The target is a bacterial glycine cleavage system H protein: MIKKGLLYAKSHEWLNVDGKTATVGISDHAQDNLGDVVFIELPQVGQTIKKGESFGAVESVKAASDMYLPISGKILEVNSALENTPELLNSDPYGSWIVKLEILDEKELDSLLKDSEYKEED

The starting binder is a nanobody: QVQLQESGGGSVQAGGSLKLSCAASGRIDSKYSIGWFRQAPGQDREFVATISGNGSTSYADSVKGRFTISRDNAKNTGYLQMNSLKPEDTAVYYCAAAEGRIRRLPQHYDYWGQGTQVTVSS

In silico complex, binder last:
């Protein structure tokens, strides 16, 4: 399932822009590929991470994968509920935001895929 | 190729301390995460602690506050300081390594040591 109104990276992260900030998560395709998620590594609040750099990792029974930041951002908030209940990424990938960030370079948004361009393929 | 060798195991009384070392014969630089696992007789191999190349850590709940993982990249060595040891900490301890971020499941580690016995008597 592809949620409309989001921007997507080829690595299957979604971005939801709200003014000068954005939230980031993984797509339904990403969680389906991973299988049952057992652990997530979250970044530190206040950390600055560049577009395409790893900001954390998701571990399932089947795989361990880095997550990559779709645009450069300063981490404002992490979803600490995912530390105790990482399986929310499987059951509600589009409701389970991982980080909130301050957008550092709005021009980077132009490089992301619109929902109509994003494909659930690897 | 990376080869790992644990040392520092032994017998101690409950409440005692031990420090395990994991020496690597290949280079384990900032790209590698190091993990410690343990296995008691009749039990599955259990996650203990992990540290990434940049110092991010995760601990099993059973050892939080008592064990500290660290690494010295210049010496190609990982460490596990074990304080306030309990009889239930008795196990063979294994170090492991993998490229990438921290992970908690043994199937996601590529290189393993031979193990070192830790015995905690009451």
């Amino acid at each position: 399932m592809i949620k409309k109104g989001l921007l997507y990276a080829k690595s299957h992260e979604w971005l939801n822009v709200d003014g000068k900030t954005a939230t980031v998560g993984i797509s339904d395709h990403a969680q389906d590929n991973l299988g049952d998620v057992v652990f997530i590594e979250l970044p530190q609040v206040g950390q600055t991470i560049k577009k395409g750099e790893s900001f954390g990792a998701v571990e399932s029974v089947k795989a361990a994968s880095d997550m990559y930041l779709p645009i450069s951002g300063k981490i404002l908030e992490v979803n600490s509920a995912l530390e105790n209940t990482p399986e929310l990424l499987n059951s509600d990938p589009y409701g389970s935001w991982i980080v909130k960030l301050e957008i550092l370079d709005e021009k980077e948004l132009d490089s992301l895929l619109k929902d109509s361009e994003y494909k659930e393929e690897d | 190729q990376v080869q790992l060798q644990e040392s520092g195991g032994g017998s101690v009384q409950a409440g005692g301390s031990l420090k395990l070392s994991c020496a690597a014969s290949g280079r384990i630089d900032s790209k590698y995460s190091i993990g410690w696992f343990r296995q008691a007789p009749g039990q599955d191999r259990e996650f203990v602690a992990t540290i990434s190349g940049n110092g991010s850590t995760s601990y099993a709940d059973s050892v939080k506050g008592r064990f500290t993982i660290s690494r010295d990249n210049a010496k190609n060595t990982g460490y596990l300081q074990m304080n306030s040891l309990k009889p239930e900490d008795t196990a063979v301890y294994y170090c492991a390594a993998a490229e990438g971020r921290i992970r908690r499941l043994p199937q996601h580690y590529d290189y393993w040591g031979q193990g070192t016995q830790v015995t905690v008597s009451s």

Residues are numbered sequentially along each chain, without antibody numbering. All structures and binding effects here are computed, and none is measured.

The nanobody sits mainly on its CDR3 loop. Its R101 forms a salt bridge with target E41, while I102, R104 and CDR2's S58 rest against target F39. The backbone at R104 and L105 hydrogen-bonds to target E59, and Q107 and H108 reach the target's V61–A64 stretch. This is the first working design, the reference that a substitution has to beat.

## Round 1: I102L

Would I102L tighten or loosen the grip on the target?

Prediction: Tighten it. This CDR3 position still lies against target F39 and E41, and gains a backbone hydrogen bond to E41. Binder R101 adds contacts with target F55 and D66, though L105 leaves target V38. Moving the side-chain branch away from the backbone may let the loop settle closer. I102L joins the working design.

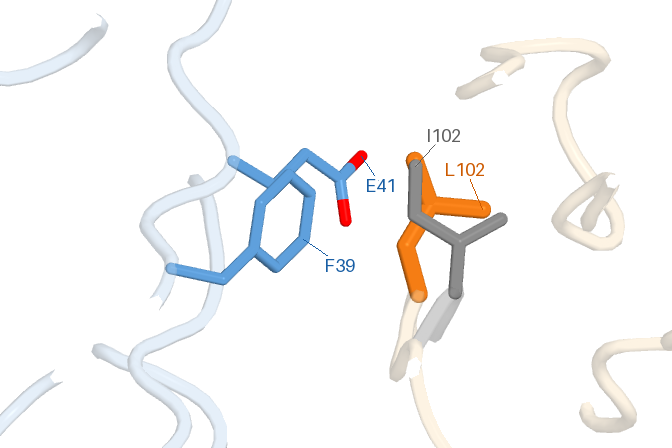
I102L beside target F39 and E41, with the old side chain gray, the new one orange and target residues blue. Only one of the repeated predictions is pictured each time, with dashes for its possible hydrogen bonds; the text goes by what most predictions agree on, which may be fewer bonds.

## Round 2: R101L

If R101L were adopted, would it be worth keeping?

Prediction: No, binding declines sharply. Leucine keeps most of arginine's packing but loses the salt bridge to target E41 and the hydrogen bonds to S54. Those losses need not be the cause: a branched, greasy side chain may simply fit poorly near the target's acidic E41 and D66.

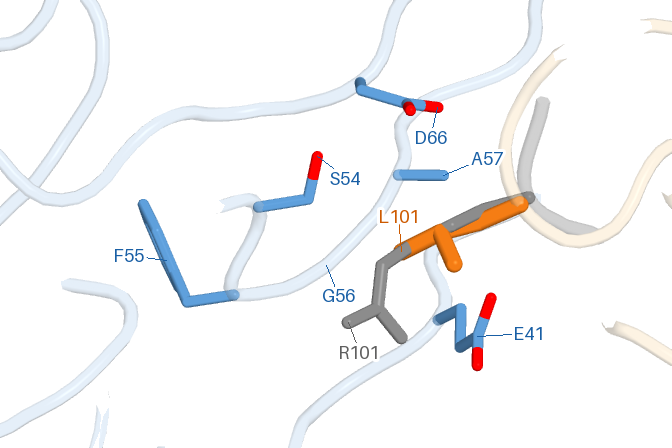
R101L with target E41, S54 and D66.

## Round 3: R103V

Would an R103V variant beat the working design?

Prediction: Probably not; it would fall far short. In CDR3, R103 lies along target E59 and A64, whereas valine reaches only E59. Binder R101 also trades its salt bridge with target E41 for one with D66. This acidic patch may prefer a long, positive side chain.

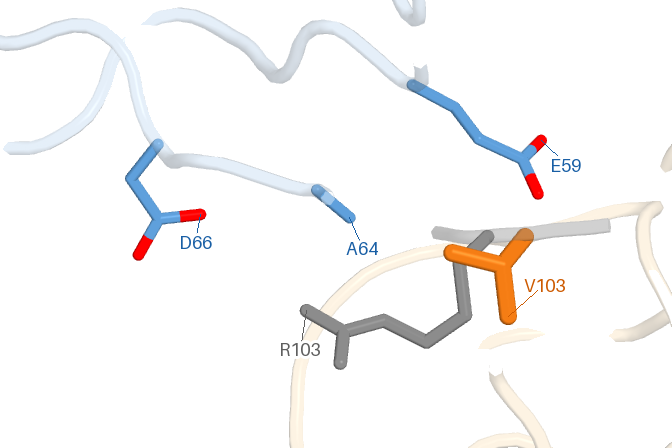
R103V with target E59, A64 and D66.

## Round 4: R103F

Does R103F enhance binding?

Prediction: No, it greatly reduces binding. The model cannot place this variant reliably. An aromatic ring offers bulk against target E59 and A64, but presumably cannot replace arginine's flexibility and charge.

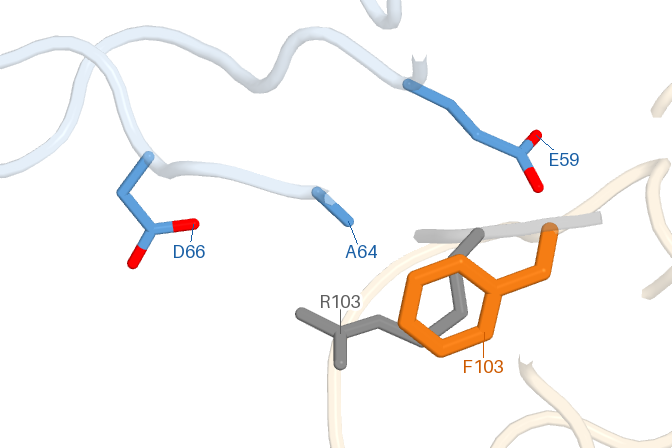
R103F with target E59, A64 and D66.

## Round 5: S56D

Does S56D give better affinity than the working design has?

Prediction: No, much poorer affinity. In CDR2, S56 hydrogen-bonds to target E41. With aspartate, no dependable binding arrangement emerges, plausibly because the negative charges repel.

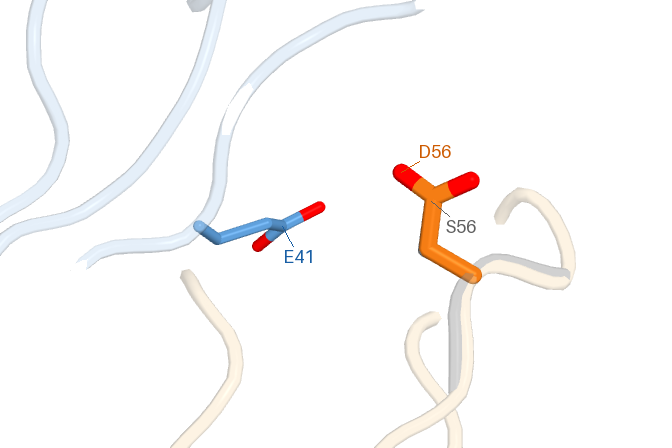
S56D laid onto the earlier design's pose, beside target E41.

## Round 6: L102F

True or false: with L102F, the nanobody binds less well than the working design.

Prediction: True, far less well. Phenylalanine still touches target E41 but loses the backbone hydrogen bond and the contact with F39. Binder S58 also comes off F39, suggesting that the ring is too bulky here.

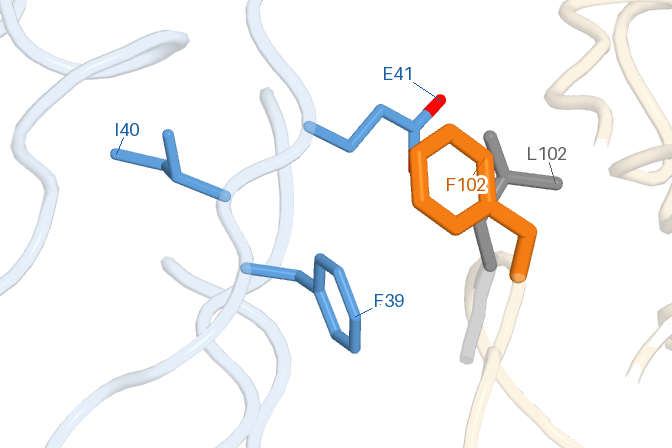
L102F with target F39, I40 and E41.

## Round 7: R103S

Would R103S tighten or loosen the grip?

Prediction: Loosen it considerably. Where arginine rested on target E59 and A64, serine leaves the complex without a trustworthy pose. Branched, aromatic and small polar replacements all fare badly, which points to arginine's combination of reach and charge.

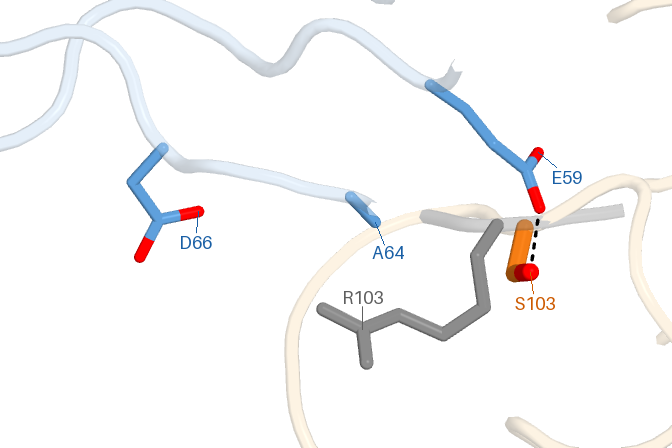
R103S with target E59, A64 and D66.

## Round 8: G100N

Would G100N be worth adopting?

Prediction: No, binding falls steeply. This CDR3 glycine only grazes target D66, and the asparagine variant cannot be placed with confidence. So slight a contact explains little; the loop may need glycine's small size or backbone freedom.

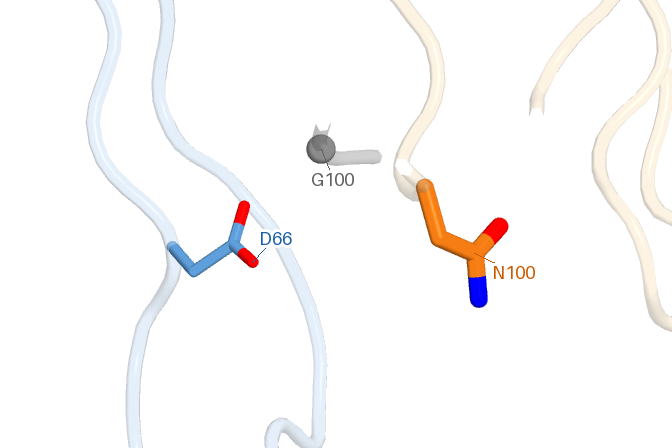
G100N beside target D66.

## Round 9: R101G

If R101G were built, would it outperform the working design?

Prediction: Most likely, yes. Glycine gives up the salt bridge to target E41, the hydrogen bonds to S54 and all the packing, keeping only the backbone hydrogen bond to D66. The contacts do not explain the gain. Since leucine fared badly, the loop may benefit from flexibility or less crowding. R101G joins I102L in the working design.

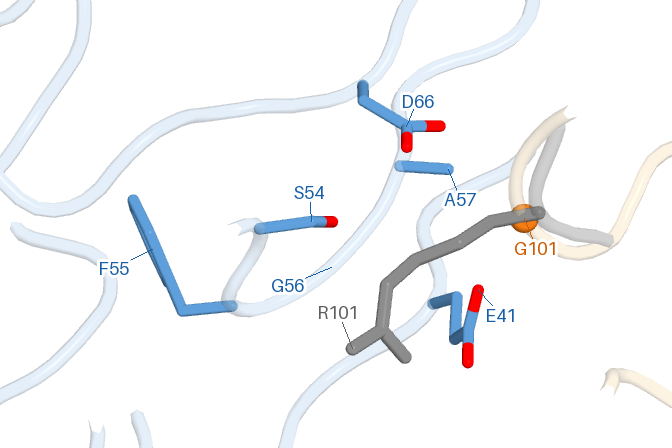
R101G with target E41, S54 and D66.

## Round 10: S58T

Does S58T strengthen binding?

Prediction: No, binding is essentially unaltered. Threonine leans on target F39 as serine did, its extra methyl apparently tolerated without benefit. The working design keeps S58.

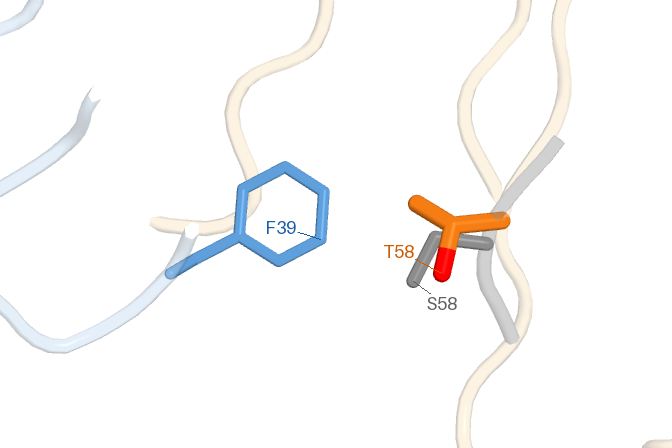
S58T beside target F39.

## Round 11: L105T

Does L105T improve affinity?

Prediction: No, affinity is poorer. This CDR3 position keeps its backbone hydrogen bond to target E59 but swaps packing against that residue for another hydrogen bond. Binder H108 loses its bond to the target's V61 backbone and touches K62. The new polar contact apparently cannot replace leucine's fit.

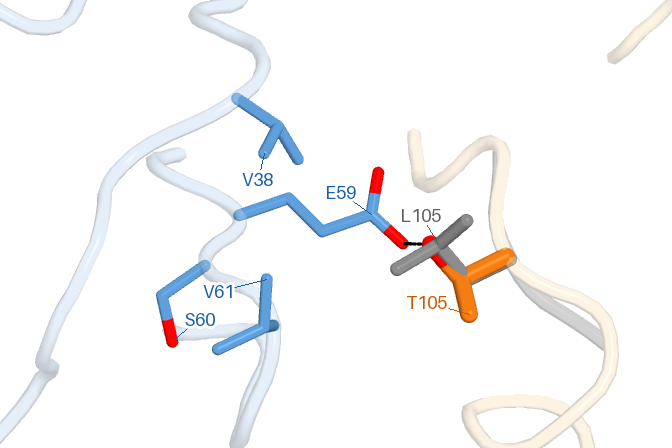
L105T with target V38, E59 and V61.

## Round 12: L102F

True or false: with G101 now in place, L102F weakens binding.

Prediction: True, by a wide margin. This time the backbone hydrogen bond to target E41 survives, and binder S52 bonds to E41 too. Contact with target F39 disappears in both settings, making it the likelier culprit.

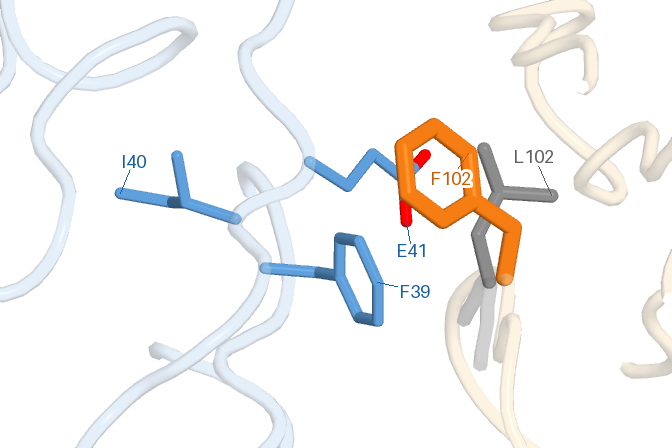
L102F with target F39, I40 and E41.

## Round 13: R104D

Would R104D tighten or loosen the nanobody's hold?

Prediction: Loosen it greatly. In CDR3, R104 lies against target F39 while its backbone bonds to E59. The aspartate variant finds no convincing pose; a short, negative side chain probably suits neither the ring nor the acidic surroundings.

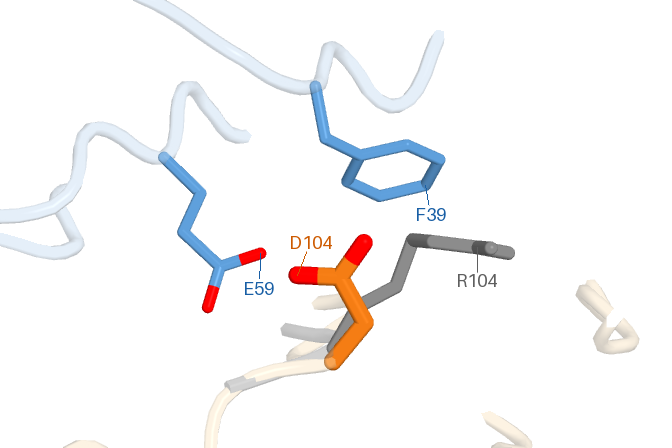
R104D laid onto the earlier design's pose, with target F39 and E59.

## Round 14: R104Y

Would R104Y be worth keeping?

Prediction: No, binding drops heavily. Tyrosine preserves both the contact with target F39 and the backbone bond to E59. However, binder S58 leaves F39, and H108 loses its bond to the target's A63 backbone. The ring may unsettle its neighbors, and arginine's missing charge may also matter.

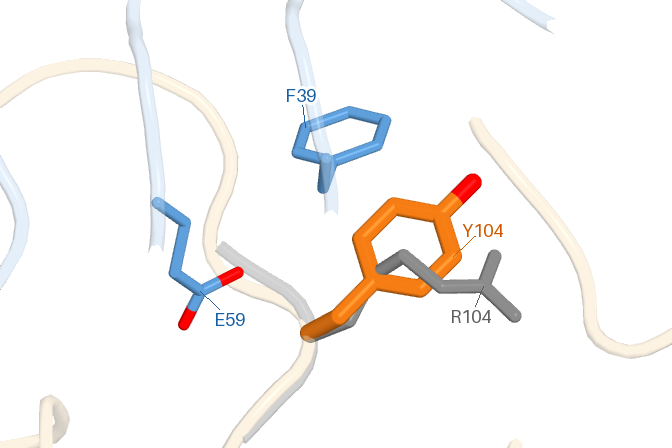
R104Y with target F39 and E59.

## Round 15: H108Y

Would an H108Y variant bind better than the working design?

Prediction: Probably not; it would trail far behind. At this CDR3 position, tyrosine keeps histidine's packing on target E59, A63 and A64 and its bonds to the V61 and A63 backbone, adding one to the S60 backbone. It loses the hydrogen bond to the E59 side chain, which may matter more.

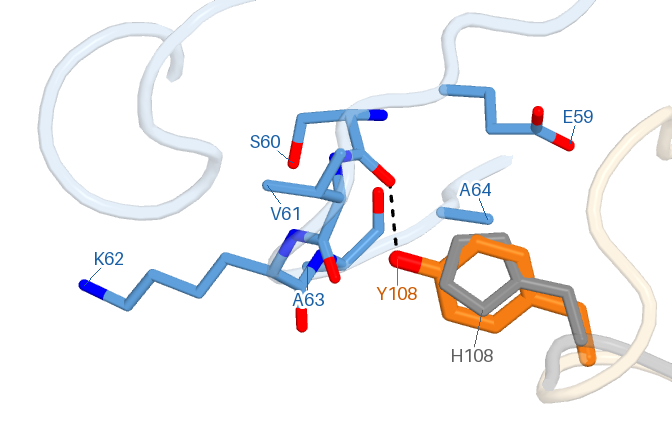
H108Y with target E59, S60, V61, A63 and A64.

## Round 16: R104A

Does R104A enhance binding?

Prediction: No, it reduces binding severely. Alanine retains the backbone bond to target E59 but cannot reach F39, and binder R103 slips off target A64. Together with the tyrosine result, this suggests that position 104 needs both length and positive charge.

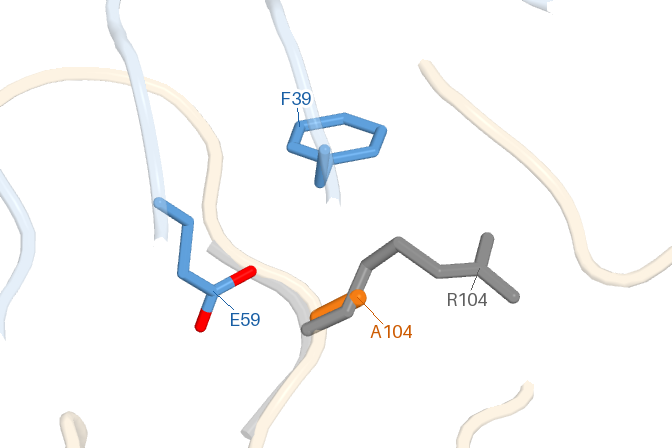
R104A with target F39 and E59.

## Round 17: H108D

Does H108D raise affinity above the working design's?

Prediction: No, affinity is far lower. Aspartate puts a negative charge beside target E59 and loses histidine's hydrogen bonds to E59, V61 and A63. Repulsion probably compounds the loss of the E59 bond, which tyrosine also lacked.

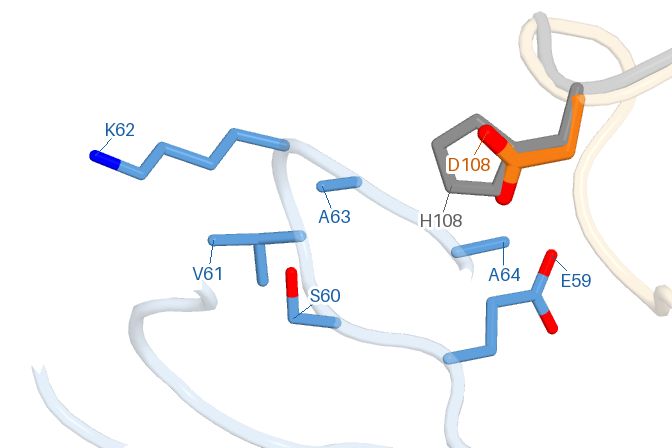
H108D with target E59, V61, A63 and A64.

## Round 18: L105Y

True or false: with L105Y, the nanobody no longer binds as well as the working design.

Prediction: True, it binds less well. Tyrosine keeps leucine's contacts with target E59 and also reaches V38 and V61, so the contacts do not explain the decline. As threonine also fell short, a medium-sized nonpolar side chain may fit best.

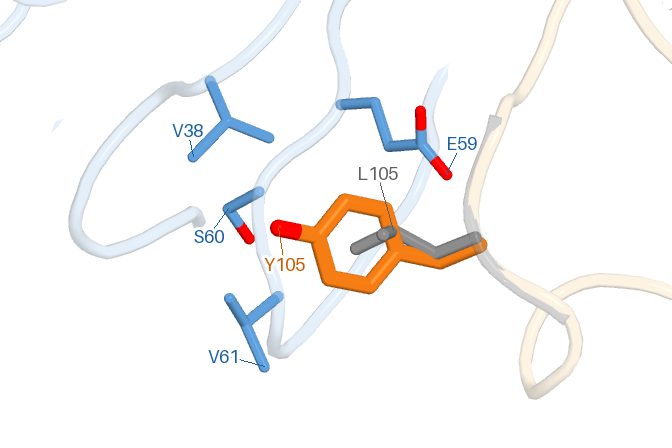
L105Y with target V38, E59 and V61.

## What this target wants

The best design carries R101G/I102L, and is predicted to bind far better than the start, with a confidently modelled interface: QVQLQESGGGSVQAGGSLKLSCAASGRIDSKYSIGWFRQAPGQDREFVATISGNGSTSYADSVKGRFTISRDNAKNTGYLQMNSLKPEDTAVYYCAAAEGGLRRLPQHYDYWGQGTQVTVSS

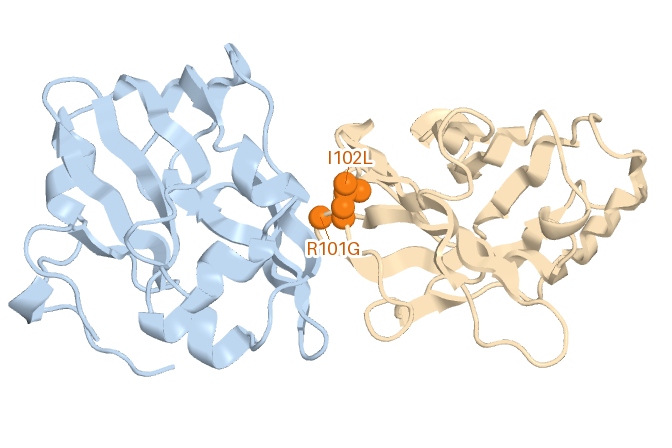
The final complex, with the target pale blue, the binder pale orange and the changes R101G/I102L marked by orange spheres.

The predictions favor a CDR3 whose backbone hydrogen-bonds to the target's acidic residues: G101 to D66, L102 to E41, and R104 and L105 to E59. Among the side chains tried, they favor glycine at binder positions 100 and 101, leucine at 102 against target F39, and leucine at 105 against E59. Arginine is preferred at 103, along target E59 and A64, and at 104, on F39. Histidine at 108 bonds to target E59 and the V61 and A63 backbone, with binder Q107 also holding V61. In CDR2, serine at 56 pairs with target E41, and either serine or threonine at 58 suits F39.

The predictions disfavor aspartate at binder positions 56, 104 and 108, near the target's glutamates, as well as phenylalanine at 102 or 103 and tyrosine at 104, 105 or 108. Extra contacts are an unreliable guide: modelled binding falls with L105Y, which adds them, and rises with R101G, which removes them.